Engineer: A tyrosine stands out on the helical face of this target, a phage head morphogenesis domain-containing protein from Mycobacteriales. The binder is a nanobody.

Target sequence: MTPGELAEQFELYVDQLGDKLSVALIAAYEQWQAGTLTTAEFEAVFIQLVGTMNAYARTGADWLGSVYLASTPKGTTLVTVAGETARLADAAATLVALLDTADDLKTQLDRIGRNEPTEAAQQQLVHTYNVHEVPGYRRRLNAGACELCVWLQKKHLDPEGIGYIYPTDKLMHRHTGCRCTPVPATRIERTAA

Starting nanobody: QVQLQESGGGLVQAGGSLRLSCAASGYTVSNNIMAWYRQAPGKEREFVAAILPGGATLYADSVKGRFTISRDNAKNTVYLQMNSLKPEDTAVYYCAAFGFRPFGFYDYWGQGTQVTVSS

Analyst: That tyrosine is the target's Y56. Numbering runs sequentially along each chain, with no antibody scheme. Every structure and effect on binding here comes from computation, not experiment.

Engineer: In the binder's CDR2, Y59 makes a backbone hydrogen bond to target Q31. Does the nanobody bind better with Y59D?

Analyst: No, predicted binding is worse. The design has no reliable pose, so its contacts are unknown. Aspartate could make the same backbone bond, which suggests the lost ring or added charge is responsible.

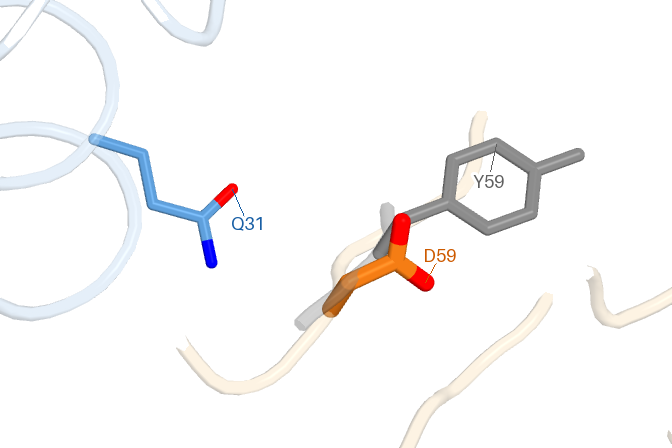
Y59D beside target Q31, with the old side chain gray, the new one orange and the target blue. These views use one predicted model apiece and draw its polar contacts as dashes; the discussion ignores those that don't recur across predictions.

Engineer: Binder N32, in CDR1, hydrogen-bonds to target Y56. Is the starting design improved by N32Y?

Analyst: It appears not; modelled binding worsens, and the binder's placement becomes uncertain. Tyrosine may be too long to reproduce asparagine's bond.

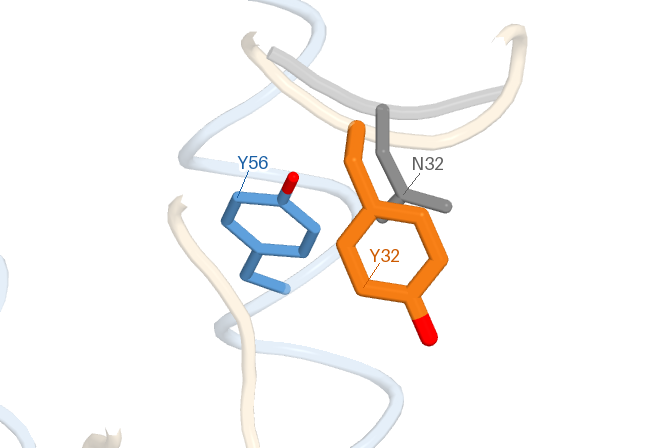
N32Y laid onto the earlier pose, with target Y56.

Engineer: Binder Y27 in CDR1 grazes target Y56, and D107 in CDR3 forms a salt bridge with target K20. Does Y27R+D107S loosen the hold?

Analyst: Yes, the predicted hold is reduced, so the starting design stays. No dependable structure emerges. Losing the charge pair is a plausible cause, but the arginine could also contribute.

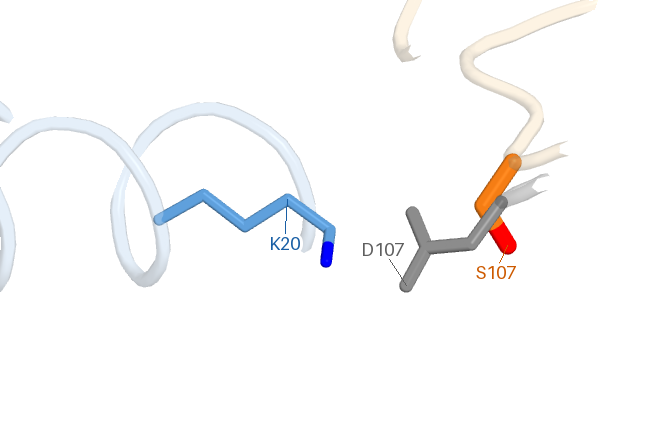
D107S laid onto the earlier pose, with target K20.

Engineer: In CDR3, binder F100 rests against target Y13, G60 and W63. What's the verdict on F100P?

Analyst: Favorable: stronger predicted binding, making this the best design so far. Proline lies against target Y56 and T59, and the pose shifts. Binder F47 and L58 gain packing with target V23 and A24, and binder T57 gains a backbone bond to target Q31. Binder P53, G55 and A56 lose contacts with target T52, Q48 and V45, respectively. Proline restricts the backbone and may hold CDR3 in a shape that seats the whole binder better.

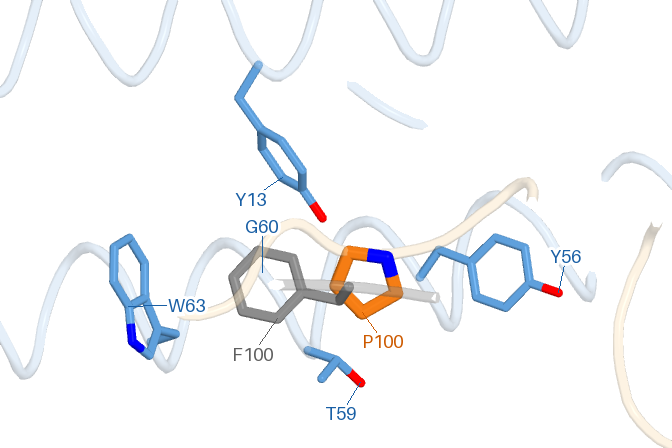
F100P with target Y13, Y56, T59, G60 and W63.

Engineer: With F100P carried forward, binder L58 in CDR2 nestles among target A24, A28 and L49. Is L58T positive, negative or null for affinity?

Analyst: Strongly negative, by prediction, with no trustworthy pose. Threonine is shorter and more polar, so it probably covers this nonpolar patch poorly.

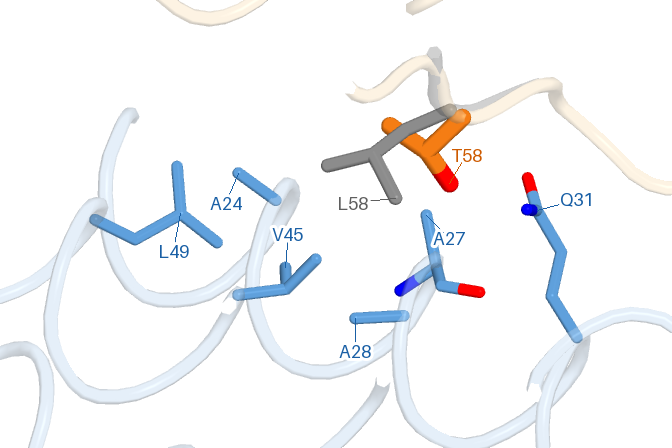
L58T laid onto the earlier pose, with target A24, A27, A28, Q31, V45 and L49.

Engineer: Binder N32 still hydrogen-bonds to target Y56. Does N32L leave the target bound more firmly than the best design so far does?

Analyst: No, far less firmly in the prediction, and the arrangement is unresolved. Leucine is near asparagine's size, but its side chain cannot hydrogen-bond. Together with N32Y, this suggests a need for both compactness and polarity.

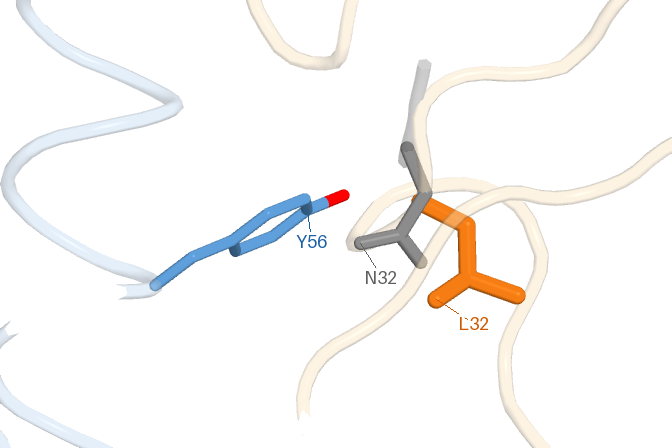
N32L beside target Y56.

Engineer: Binder F98, in CDR3, presses against target K20 and Y56 and makes a backbone bond to the latter. Is binding better with F98L?

Analyst: No, it is computed to be worse. The new contacts are uncertain, but leucine may lack the broad, flat surface that suits the target's tyrosine ring and the hydrocarbon stem of its lysine.

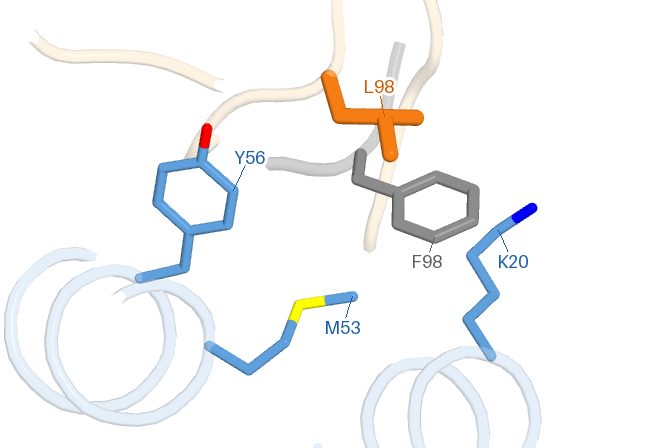
F98L with target K20, M53 and Y56.

Engineer: In CDR2, binder G54 makes a backbone hydrogen bond to target Q48. Does G54A improve the binder?

Analyst: It appears so; predicted binding strengthens, and G54A joins F100P in the best design so far. Alanine keeps that bond, while binder F98 loses its backbone bond to target Y56. The contacts don't explain the gain, though replacing flexible glycine may steady the loop.

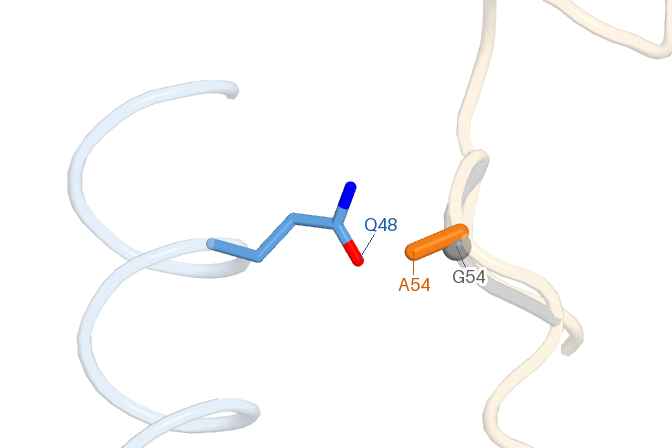
G54A beside target Q48.

Engineer: At this stage, neither G104 nor F105 in the binder's CDR3 touches the target consistently. Does G104R+F105L weaken the hold?

Analyst: No, the modelled hold becomes much firmer, and both mutations carry forward. L105 fits among target Y13, G60, W63 and L64 and makes a backbone bond to target Q16, while R104 only brushes W63. Binder D107 also gains a backbone bond to Q16, and binder L58 loses contact with target V45. Filling that hydrophobic patch may be the reason, but neither mutation appears alone, so the credit belongs to the pair.

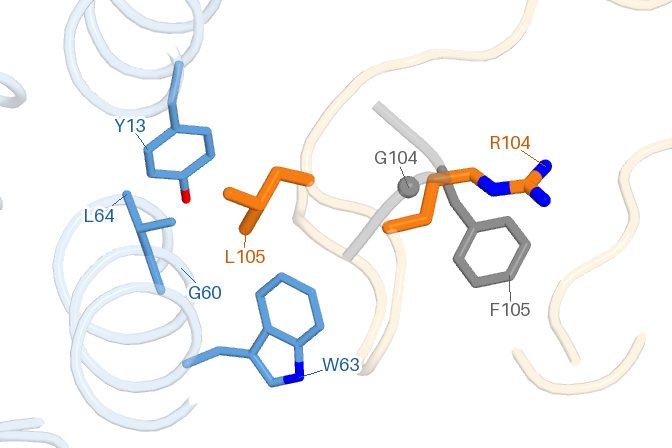
G104R+F105L with target Y13, G60, W63 and L64, the old binder laid onto the new pose.

Engineer: Binder N31, in CDR1, makes only glancing contact with target Y56. What's the binding verdict on N31I?

Analyst: Indifferent: no real change is predicted, so the mutation is not kept. Isoleucine skims Y56 just as lightly. The position is probably too peripheral for added hydrophobic surface to matter.

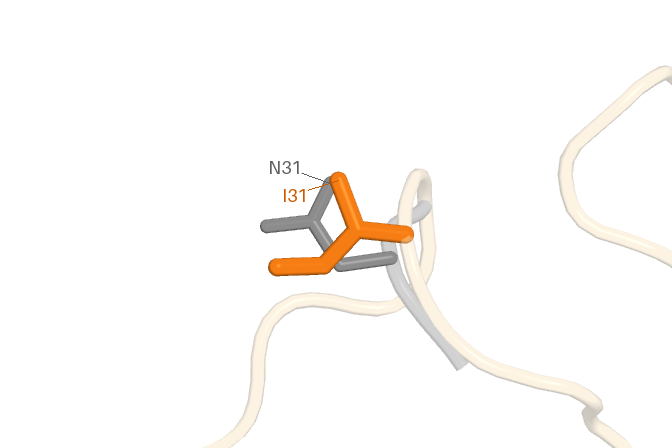
N31I, with no target residue near enough to draw.

Engineer: Binder P53 in CDR2 just reaches target Q48. Binder F98 now lies against target K20, M53 and Y56, with a backbone bond to K20. How does P53F+F98V rate for affinity?

Analyst: Strongly negative, most likely; the prediction cannot place the binder reliably. Valine may be too short to span the ring's partners, consistent with F98L, but the added bulk in CDR2 could also hurt.

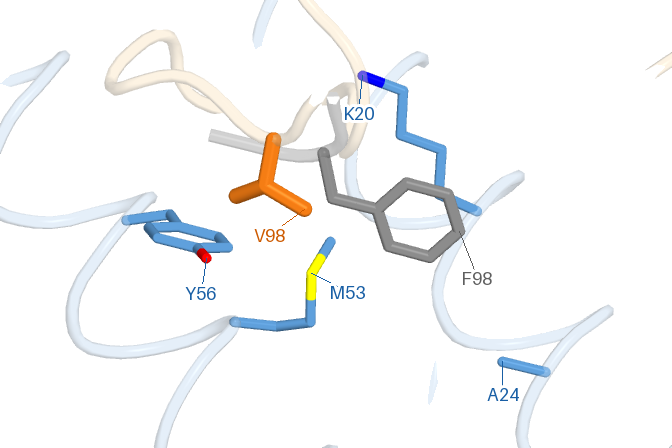
F98V laid onto the earlier pose, with target K20, A24, M53 and Y56.

Engineer: Take binder F98 alone, with those same contacts. Does F98M hold the target more firmly than the best design so far?

Analyst: No, the expected hold is far weaker, and no clear pose emerges. Methionine is long and nonpolar, yet like leucine it falls short, suggesting that the ring's shape matters beyond hydrophobicity.

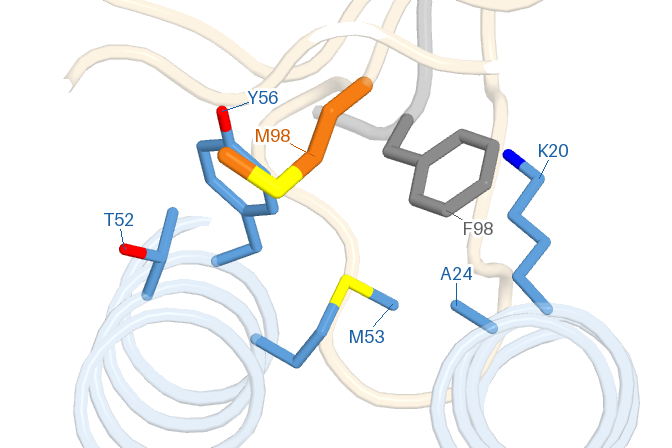
F98M laid onto the earlier pose, with target K20, A24, T52, M53 and Y56.

Engineer: In CDR3, binder Y106 hydrogen-bonds to the side chain and backbone of target Q9 and leans on Q9, L12 and Y13. Its neighbor D107 has the backbone bond to target Q16 and the salt bridge with K20. Does the nanobody bind better with Y106E+D107S?

Analyst: No, predicted binding is far worse. Neither new residue keeps a stable contact, and the pose moves. Binder P53 picks up target T52, and binder A54 and G55 gain contacts with target Q48, but binder F47, T57 and L58 lose theirs with target V23, Q31 and A24. The original pair probably anchors this end of CDR3, though their shares cannot be separated.

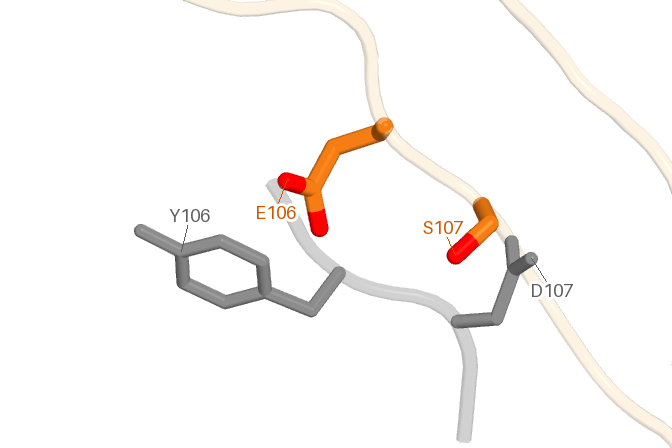
Y106E+D107S, the old binder laid onto the new pose, with no target residue near enough to draw.

Engineer: Binder P100 sits against target Y13, Y56, T59 and G60. Binder L105 meets target Y13, G60, W63 and L64, with its backbone bond to Q16. Is the design improved by P100S+L105M?

Analyst: It appears not; computed binding worsens sharply, leaving the contacts uncertain. Serine may loosen the loop, and flexible methionine may fit less snugly than leucine. Either or both could be responsible.

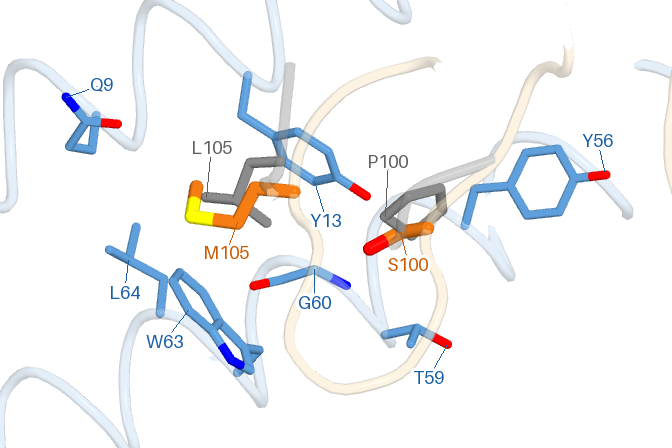
P100S+L105M with target Q9, Y13, Y56, T59, G60, W63 and L64.

Engineer: Starting from those same proline contacts, does P100L reduce the binder's hold?

Analyst: Yes, the predicted hold drops greatly, with no convincing pose. Both leucine and phenylalanine trail proline here, so its compact shape or backbone constraint probably matters more than nonpolar bulk.

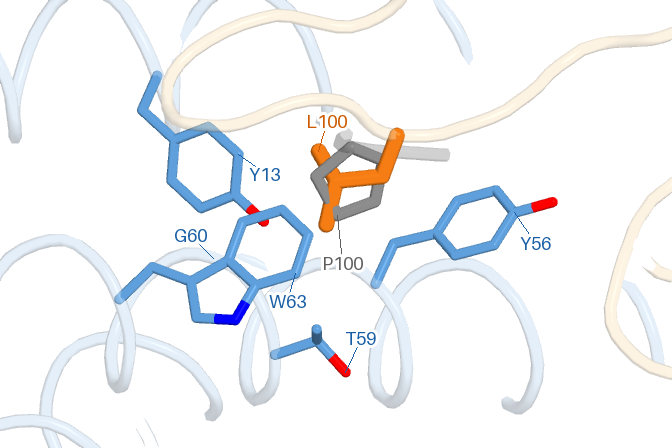
P100L with target Y13, Y56, T59, G60 and W63.

Engineer: Which design is best overall?

Analyst: The one carrying G54A+F100P+G104R+F105L. Its interface is modelled with confidence, and it is predicted to bind far better than the start.

Final sequence: QVQLQESGGGLVQAGGSLRLSCAASGYTVSNNIMAWYRQAPGKEREFVAAILPAGATLYADSVKGRFTISRDNAKNTVYLQMNSLKPEDTAVYYCAAFGPRPFRLYDYWGQGTQVTVSS

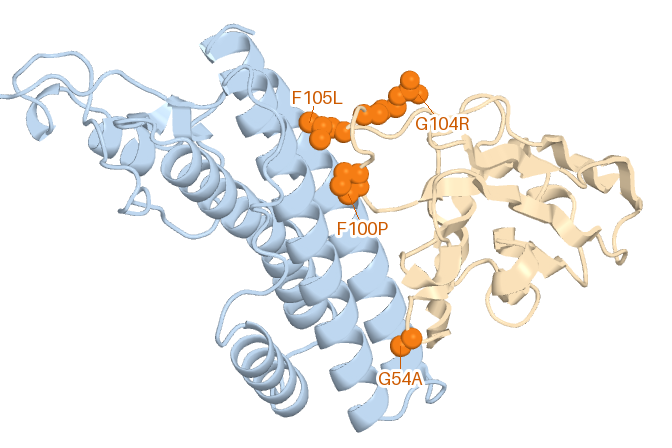
The whole final complex, target pale blue and binder pale orange, with side chains that differ from the start as orange spheres.

Engineer: What does this target want from a binder?

Analyst: The predictions favor a CDR3 closely fitted to the target's helices. That means an aromatic ring at binder position 98 against target K20, M53 and Y56, and proline at 100 beside target Y56 and T59. Leucine at 105, introduced with arginine at 104, fills the target's patch around Y13, W63 and L64. Next to it, they favor keeping binder Y106 and the acidic D107 together, facing target Q9 and K20.

Elsewhere on the binder, they favor a small hydrogen-bonding side chain at 32 for target Y56, alanine over glycine at 54, leucine at 58 for the target's A24, A28 and L49, and tyrosine over aspartate at 59. They argue against replacing the ring at 98 with an aliphatic chain, giving up proline at 100, putting a bulky or nonpolar residue at 32, or making 58 short and polar.